The target was an Hpt domain-containing protein from unclassified Labrys.

Target sequence: MARLRLRFVDRARDQLDALRTLAKDLATSTREDHADLVRIAHSLSGASGTFGFPEVSRCAFELETALTTPDGADPAAIRRHLAVLITELEAALG

Starting nanobody, numbered sequentially along the chain: EVQLVESGGGLVQAGGSLRLSCVASGIISSTNAMAWYRQPPGNERDWVATILRDGTLEADSVKGRFTVSRDNAKNTLYLQMNSLEPEDTATYYCWDARNRIWGQGTLVTVSS

Backbone model:
């Protein structure tokens, strides 16, 4: 258990760095392909609760949901959900 | 135990400026992620800005107008609000994400 949690935290730190980069890119881009962002959000949504980070899991789920909505992704909503996830993940990983 | 107390709210005309303060009782790390949220009348709390160890994030609706900053010597988080609009009317809350603590809120009313 301790080894698996340590691996999760190490991966989550790498994912946090990637999320910060993606947030910067979204601020300067109109691209519609969010594959990397969906993959990270899905990963955090599935794993964070298991390792004691339920708010990260919830925020990641909300971001994934916004990215995959049938009505089409709203760029402003994506940026907001991403910023909230980054805030929670930074706090969790300290 | 950390407690957060906001101040600086009030009534201001559109186009005006206010600076909100959030003072932490107790010791907070300069690396804690802290944020401002706001709750407009009749609506849910919505994220405004975050200060991180190495940078800041701002909501699209306030970018270029609001600046979040921190004075670690005073255990204080700031929100500088410029070019205020009636849509900025809300109760503003300070949030410490690590300790999961909200302040009591400070009311900002922007009149047209």
């Amino acid at each position: 258990m301790a080894r698996l949690r340590l691996r999760f935290v190490d991966r989550a730190r790498d994912q946090l760095d990637a999320l910060r980069t993606l947030a910067k890119d979204l601020a300067t881009s109109t691209r519609e392909d969010h594959a990397d962002l969906v993959r990270i959000a899905h990963s955090l949504s599935g794993a964070s609760g298991t390792f004691g980070f339920p708010e990260v899991s919830r925020c990641a789920f909300e971001l994934e949901t916004a990215l995959t909505t049938p009505d089409g992704a709203d760029p402003a909503a994506i940026r907001r959900h991403l910023a909230v996830l980054i805030t929670e993940l930074e706090a969790a990983l300290g | 135990e950390v407690q957060l107390v906001e101040s600086g709210g009030g009534l201001v005309q559109a186009g005006g400026s206010l600076r909100l303060s959030c003072v932490a009782s107790g010791i907070i790390s300069s690396t804690n992620a802290m944020a401002w949220y706001r709750q407009p009348p009749g609506n849910e709390r919505d994220w405004v800005a975050t200060i991180l160890r190495d940078g800041t994030l701002e909501a699209d609706s306030v970018k270029g107008r609001f600046t979040v900053s921190r004075d670690n010597a005073k255990n204080t988080l700031y929100l500088q609000m410029n070019s205020l609009e009636p849509e900025d009317t809300a109760t503003y809350y300070c949030w410490d994400a690590r300790n999961r603590i909200w302040g009591q809120g400070t009311l900002v009313t922007v009149s047209s």

All structures and binding effects here were computed rather than measured, and they may be mistaken.

The first variant, L52V+L57G+R98H, ranked far worse than the starting design. In the binder's CDR2, Leu52 had packed against the target's Ile86 and Glu90, and Leu57 against its Ala83 and Ile86, while Arg98 in CDR3 only grazed the target. The variant could not be placed with confidence. Shrinking both leucines plausibly removed the nonpolar cover over the target's Ile86, although the three substitutions could not be judged separately.

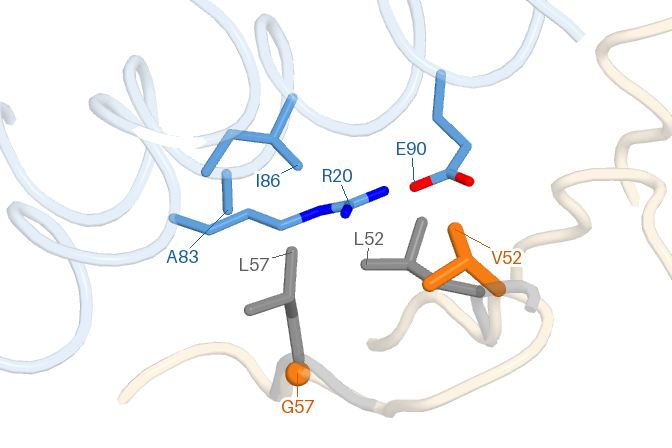
L52V and L57G laid onto the earlier pose, with old side chains gray, new ones orange and the target's Arg20, Ala83, Ile86 and Glu90 blue. Throughout, dashed lines are the polar contacts of just the one model drawn; only those that persist from model to model count as bonds in the text.

A35N+R53D was also far inferior by the score. The binder's Ala35 in CDR1 had lightly touched the target's Thr87, and Arg53 in CDR2 had brushed its Glu90. No reliable pose emerged. Aspartate may have been repelled by that glutamate, or asparagine may have been too large for the alanine's place.

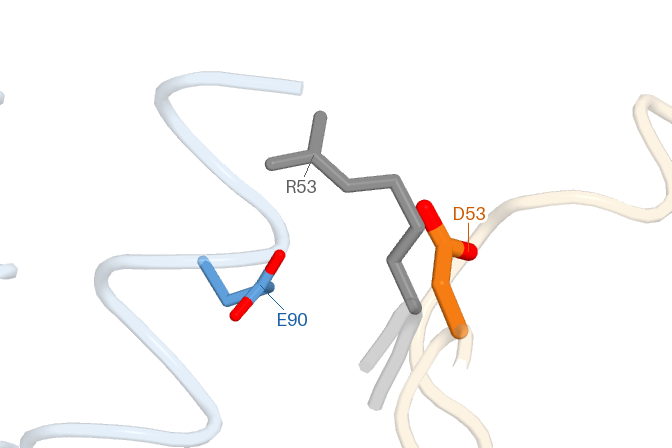
R53D laid onto the earlier pose, with the target's Glu90.

With R53K, predicted binding was essentially unchanged. The binder's Lys53 kept the positive charge and made a backbone hydrogen bond to the target's Glu90, which arginine had only brushed. That bond brought no evident benefit, and the starting design remained the incumbent.

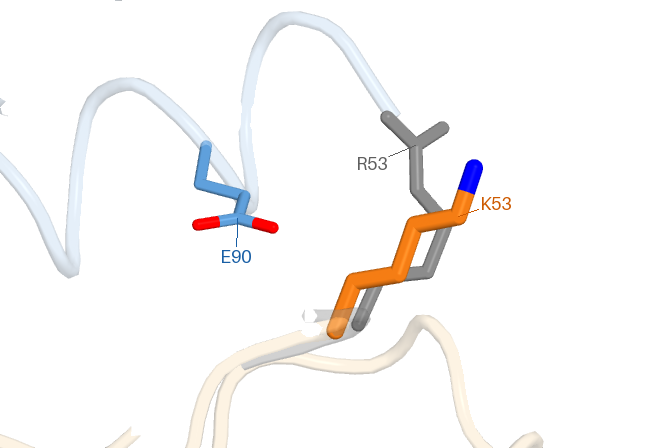
R53K with the target's Glu90.

L52Q alone was predicted to be severely damaging. The binder's Leu52 had lain against the target's Ile86 and Glu90, and with glutamine there the complex had no dependable arrangement. Glutamine is of similar size but ends in a polar amide, which suggested that this position needed a nonpolar side chain.

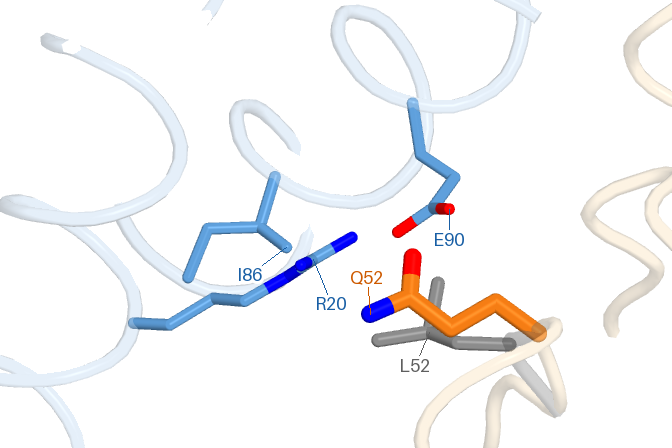
L52Q laid onto the earlier pose, with the target's Arg20, Ile86 and Glu90.

T50S+A97V ranked better and became the incumbent. In the binder's CDR2, Ser50 kept threonine's hydrogen bond and packing with the target's Thr87. In CDR3, Ala97 had scarcely reached the target's Thr87 and Ala91, whereas Val97 packed against its Glu88 and Ala91. The binder's Leu52 also gained contact with Thr87. The pair may have seated the nanobody more snugly on this helix, but this comparison could not divide the credit.

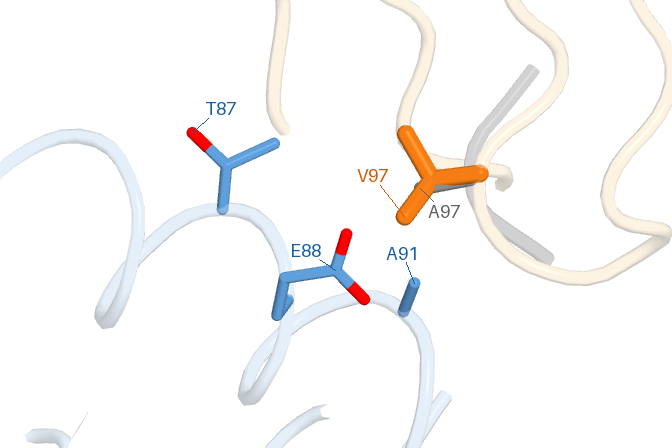
A97V with the target's Thr87, Glu88 and Ala91.

R53Y was expected to be a weaker binder. In the new incumbent, the binder's Arg53 bonded through its own backbone to the target's Glu90 and also hydrogen-bonded to the backbone of Gly94, the target's last residue. Tyrosine kept only the first bond. Losing the second, or losing a flexible cation near an acidic surface, could have accounted for the decline.

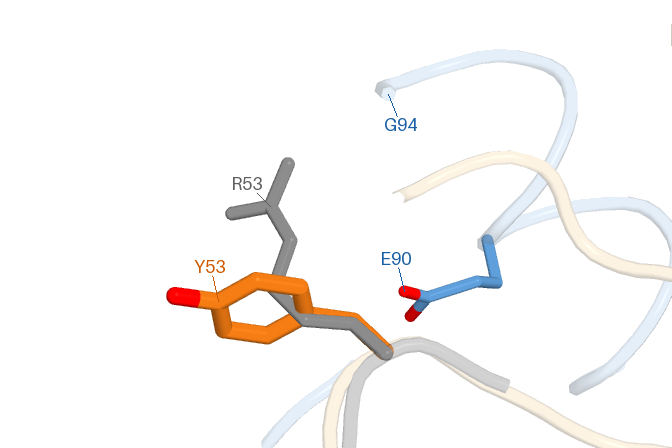
R53Y with the target's Glu90 and Gly94.

Predicted binding was sharply reduced by R53I+D54N, which gave no trustworthy pose. Besides the bonds from the binder's Arg53 to the target's Glu90 and Gly94, the incumbent had a salt bridge from Asp54 in CDR2 to the target's Arg20. Isoleucine offers no side-chain hydrogen bond and asparagine no charge, so either could have contributed.

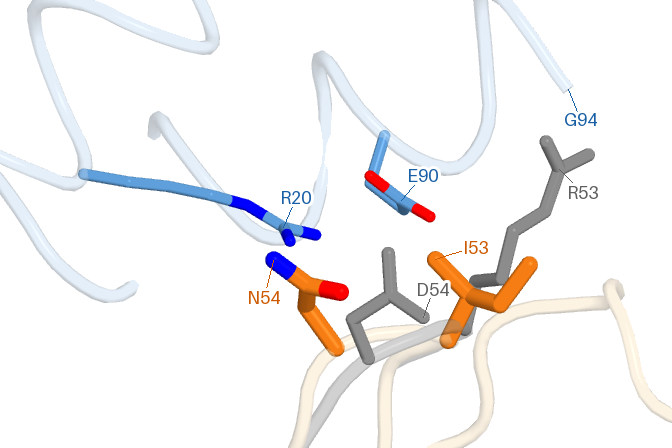
R53I and D54N laid onto the earlier pose, with the target's Arg20, Glu90 and Gly94.

R100N ranked worse. The binder's Arg100 in CDR3 had packed against the target's Glu55 and formed salt bridges with both Glu55 and Glu88. Asparagine, short and neutral, kept no consistent contact. The acidic pair apparently called for a long, positively charged partner.

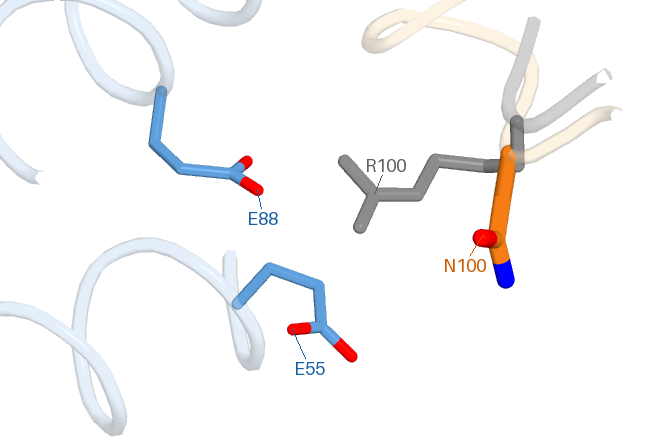
R100N with the target's Glu55 and Glu88.

D54E was predicted to be tolerated, with no clear gain, and was not kept. The salt bridge from the binder's Asp54 to the target's Arg20 gave way to glancing contacts with Arg20 and Glu90. That particular bridge therefore seemed dispensable, at least while the negative charge remained.

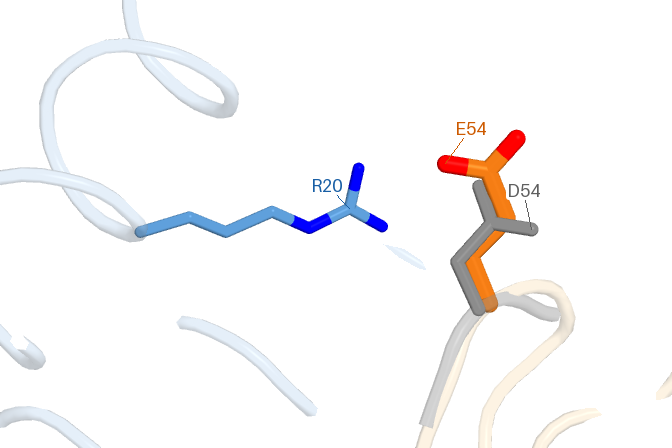
D54E with the target's Arg20.

R53Y+V97L+R98W was expected to bind much more weakly, and no credible complex was found. The binder's Val97 had fitted against the target's Glu88 and Ala91, with Arg98 just reaching its Ala91 and Gly94. R53Y alone had been harmful but had preserved the pose, so the added bulk in CDR3 probably made matters worse.

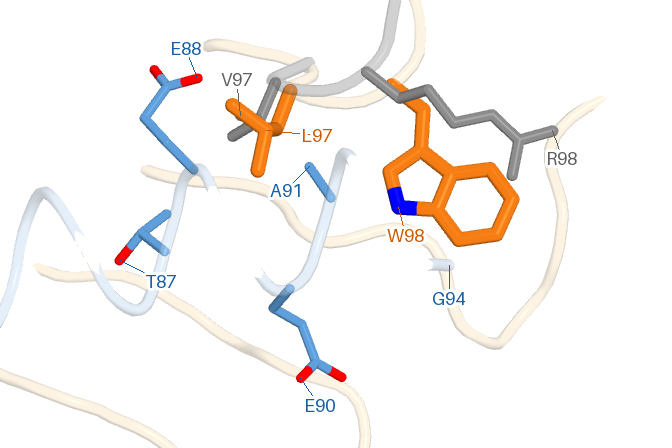
V97L and R98W laid onto the earlier pose, with the target's Thr87, Glu88, Glu90, Ala91 and Gly94.

The reversion S50T was inferior by the score. Threonine made the same hydrogen bond and packing with the target's Thr87 as serine had. Elsewhere, the binder's Leu52 lost its contact with Thr87, and its Asp54 gained a backbone hydrogen bond to the target's Arg20. This isolated a preference for serine when Val97 was present, perhaps because threonine's extra methyl group nudged CDR2 out of position.

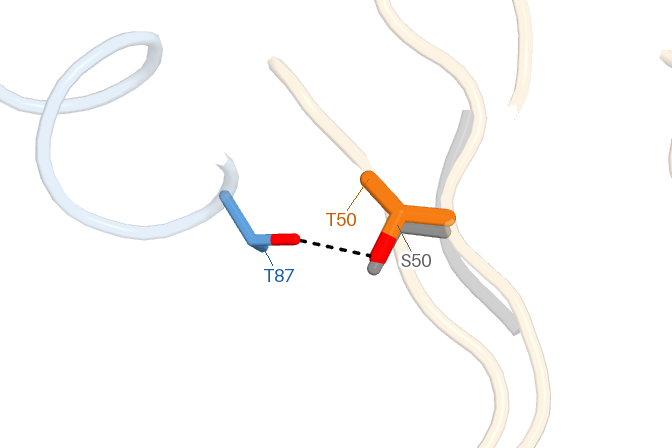
S50T with the target's Thr87.

A33P was predicted to be advantageous and was carried forward. In the incumbent's CDR1, Ala33 had rested on the target's Ala91, whereas Pro33 covered both Glu90 and Ala91. The binder's Val97 gained packing on the target's Thr87 as well. Proline's ring adds a little nonpolar surface and restricts the backbone, both of which could suit a close approach to a helix.

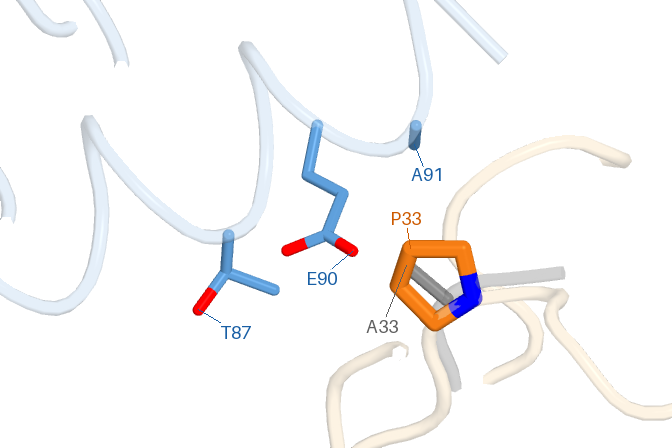
A33P with the target's Thr87, Glu90 and Ala91.

L52Y+R53S+L57G ranked far below the incumbent, with no convincing pose. The binder's Leu52 had packed on the target's Thr87 and Glu90, Arg53 had bonded to its Glu90 and Gly94, and Leu57 had covered its Ala83 and Ile86. Tyrosine may have crowded the first site, while serine and glycine took reach and surface from the others.

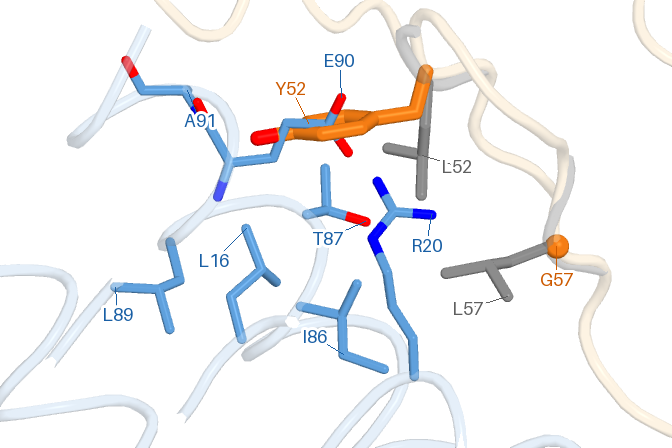
L52Y and L57G laid onto the earlier pose, with target residues including Arg20, Ile86, Thr87 and Glu90.

R53K, tried on this later incumbent, again scored about level and was not adopted. The binder's Lys53 only skimmed the target's Glu90, giving up arginine's hydrogen bonds to Glu90 and Gly94. Since those losses cost little, tyrosine's earlier penalty more likely reflected its charge or shape than the missing bond.

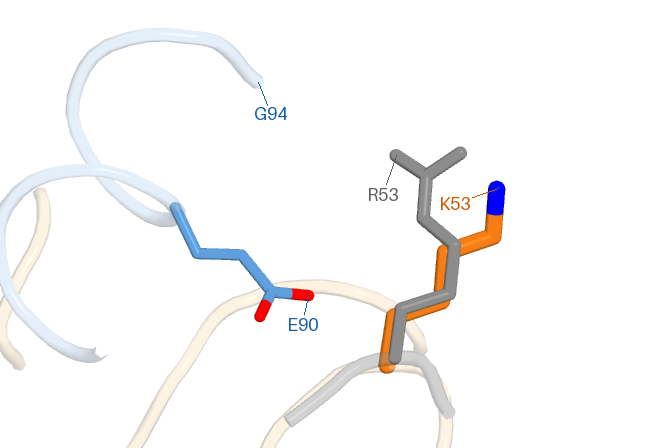
R53K with the target's Glu90 and Gly94.

With L52I+V97P+R98K, predicted binding was improved, and all three substitutions entered the incumbent. The binder's Ile52 kept the target's Glu90 but let go of Thr87. Pro97 retained only Ala91 from valine's contacts with the target's Thr87, Glu88 and Ala91, and Lys98 remained peripheral, near Ala91 and Gly94.

The gains appeared elsewhere. The binder's framework residues Trp47 and Asp60 picked up packing on the target's Arg80 and Ala76, respectively, and Trp95 in CDR3 hydrogen-bonded to its Glu88. A small reseating of the nanobody may have outweighed the local losses, though no one substitution could be credited.

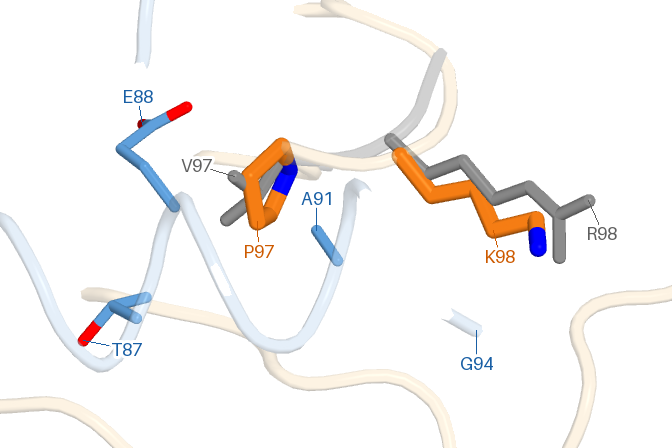
V97P and R98K with the target's Thr87, Glu88, Ala91 and Gly94.

I52F+D54R+L57A was predicted to be highly damaging and left the binding mode uncertain. Phenylalanine enlarged the binder residue that lay on the target's Glu90, and alanine shortened the one covering its Ala83 and Ile86. Arginine put a like charge where the binder's Asp54 had paired with the target's Arg20. Crowding, lost packing and repulsion were all possible causes.

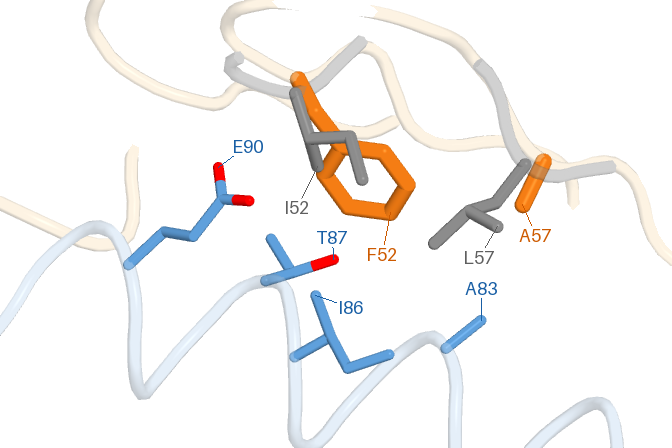
I52F and L57A with the target's Ala83, Ile86, Thr87 and Glu90.

By the score, A35Q+L57F+R100T was greatly inferior, and no pose was well supported. Threonine could not replace the salt bridges from the binder's Arg100 to the target's Glu55 and Glu88. Because R100N alone had done less harm, glutamine near the target's Thr87 or phenylalanine over its Ala83 and Ile86 may also have fitted poorly.

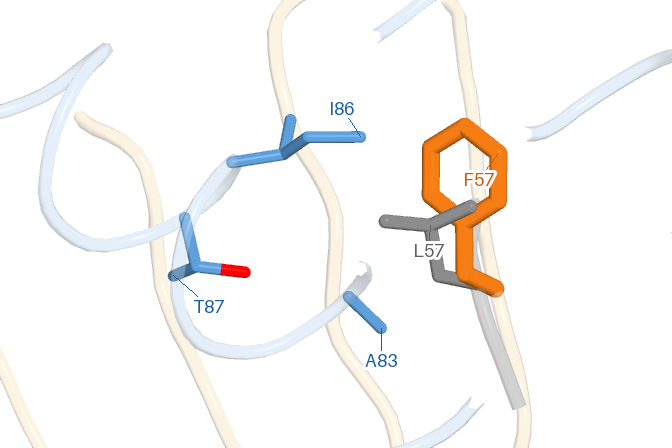
L57F laid onto the earlier pose, with the target's Ala83, Ile86 and Thr87.

S50R+I52S+D54N ranked much worse and could not be positioned reliably. A long arginine replaced the binder's Ser50, which had been hydrogen-bonded to the target's Thr87 at a site where even threonine was disfavored. Serine also removed the nonpolar surface that the binder's Ile52 had offered the target's Glu90, and asparagine removed the charge facing its Arg20. Their separate effects were unresolved.

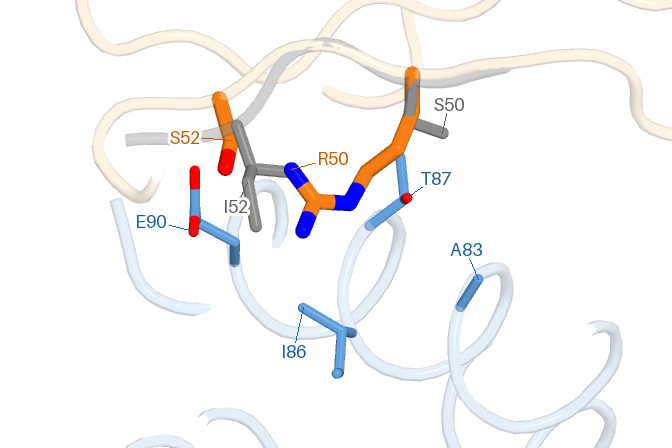
S50R and I52S laid onto the earlier pose, with the target's Ala83, Ile86, Thr87 and Glu90.

A35L+L57V+R100Q was expected to be a far weaker binder, again without a settled pose. Glutamine lacked the charge with which the binder's Arg100 had engaged the target's Glu55 and Glu88. Valine may have fallen short of the target's Ala83 and Ile86, and leucine may have overfilled the space beside its Thr87.

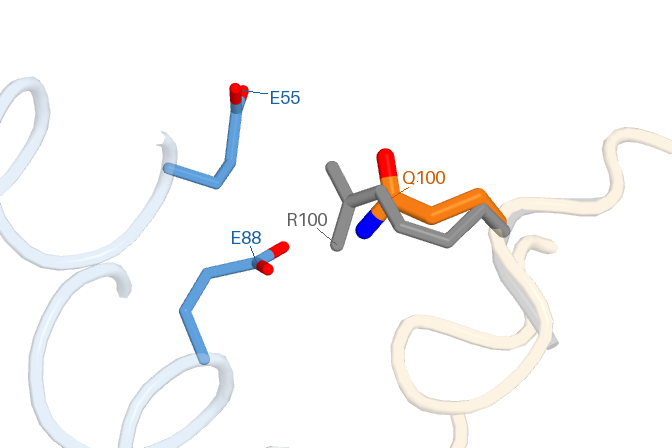
R100Q laid onto the earlier pose, with the target's Glu55 and Glu88.

The best design overall thus carried A33P+T50S+L52I+A97P+R98K. It ranked far better than the start, and its interface was predicted with confidence.

Final sequence: EVQLVESGGGLVQAGGSLRLSCVASGIISSTNPMAWYRQPPGNERDWVASIIRDGTLEADSVKGRFTVSRDNAKNTLYLQMNSLEPEDTATYYCWDPKNRIWGQGTLVTVSS

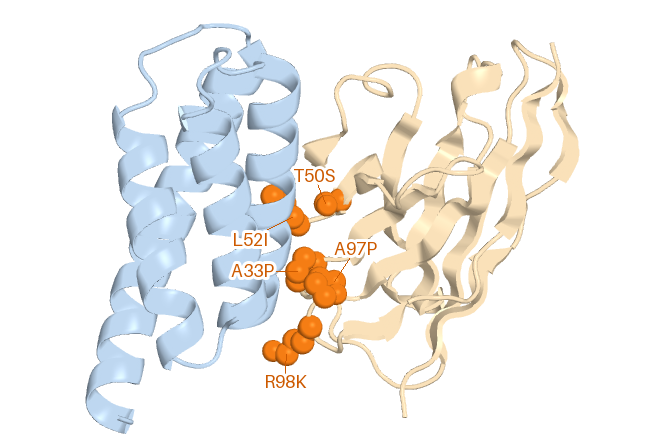
The final complex, with the target pale blue, the binder pale orange and side chains that differ from the start as orange spheres.

Taken together, the predictions favored compact side chains against the target helix running from Ala83 to Ala91. On the binder, that meant a small hydroxyl, serine, at position 50 facing the target's Thr87, and proline at 33 over its Glu90 and Ala91. It also meant leucine or isoleucine at 52, leucine at 57 over the target's Ala83 and Ile86, and a compact nonpolar residue at 97 on its Ala91.

Around this core, the models favored complementary charges: the binder's Arg100 for the target's Glu55 and Glu88, an acid at 54 near its Arg20, and arginine or lysine at 53 near its Glu90. The binder's Asp46 and Asp60 paired with the target's Arg80 and Arg79, Trp47 covered its Arg80, Ala83 and Val84, and Trp95 bonded to its Glu88, although none of these four was varied.

The clearest things to avoid, each predicted to be harmful alone, were glutamine at binder position 52, tyrosine at 53, threonine at 50 and a short, neutral asparagine at 100. Enlarging Ala35, replacing Leu57, removing the acid at 54 and putting aromatics at 52 or 98 were also disfavored, but only in combinations, so those cautions were less certain.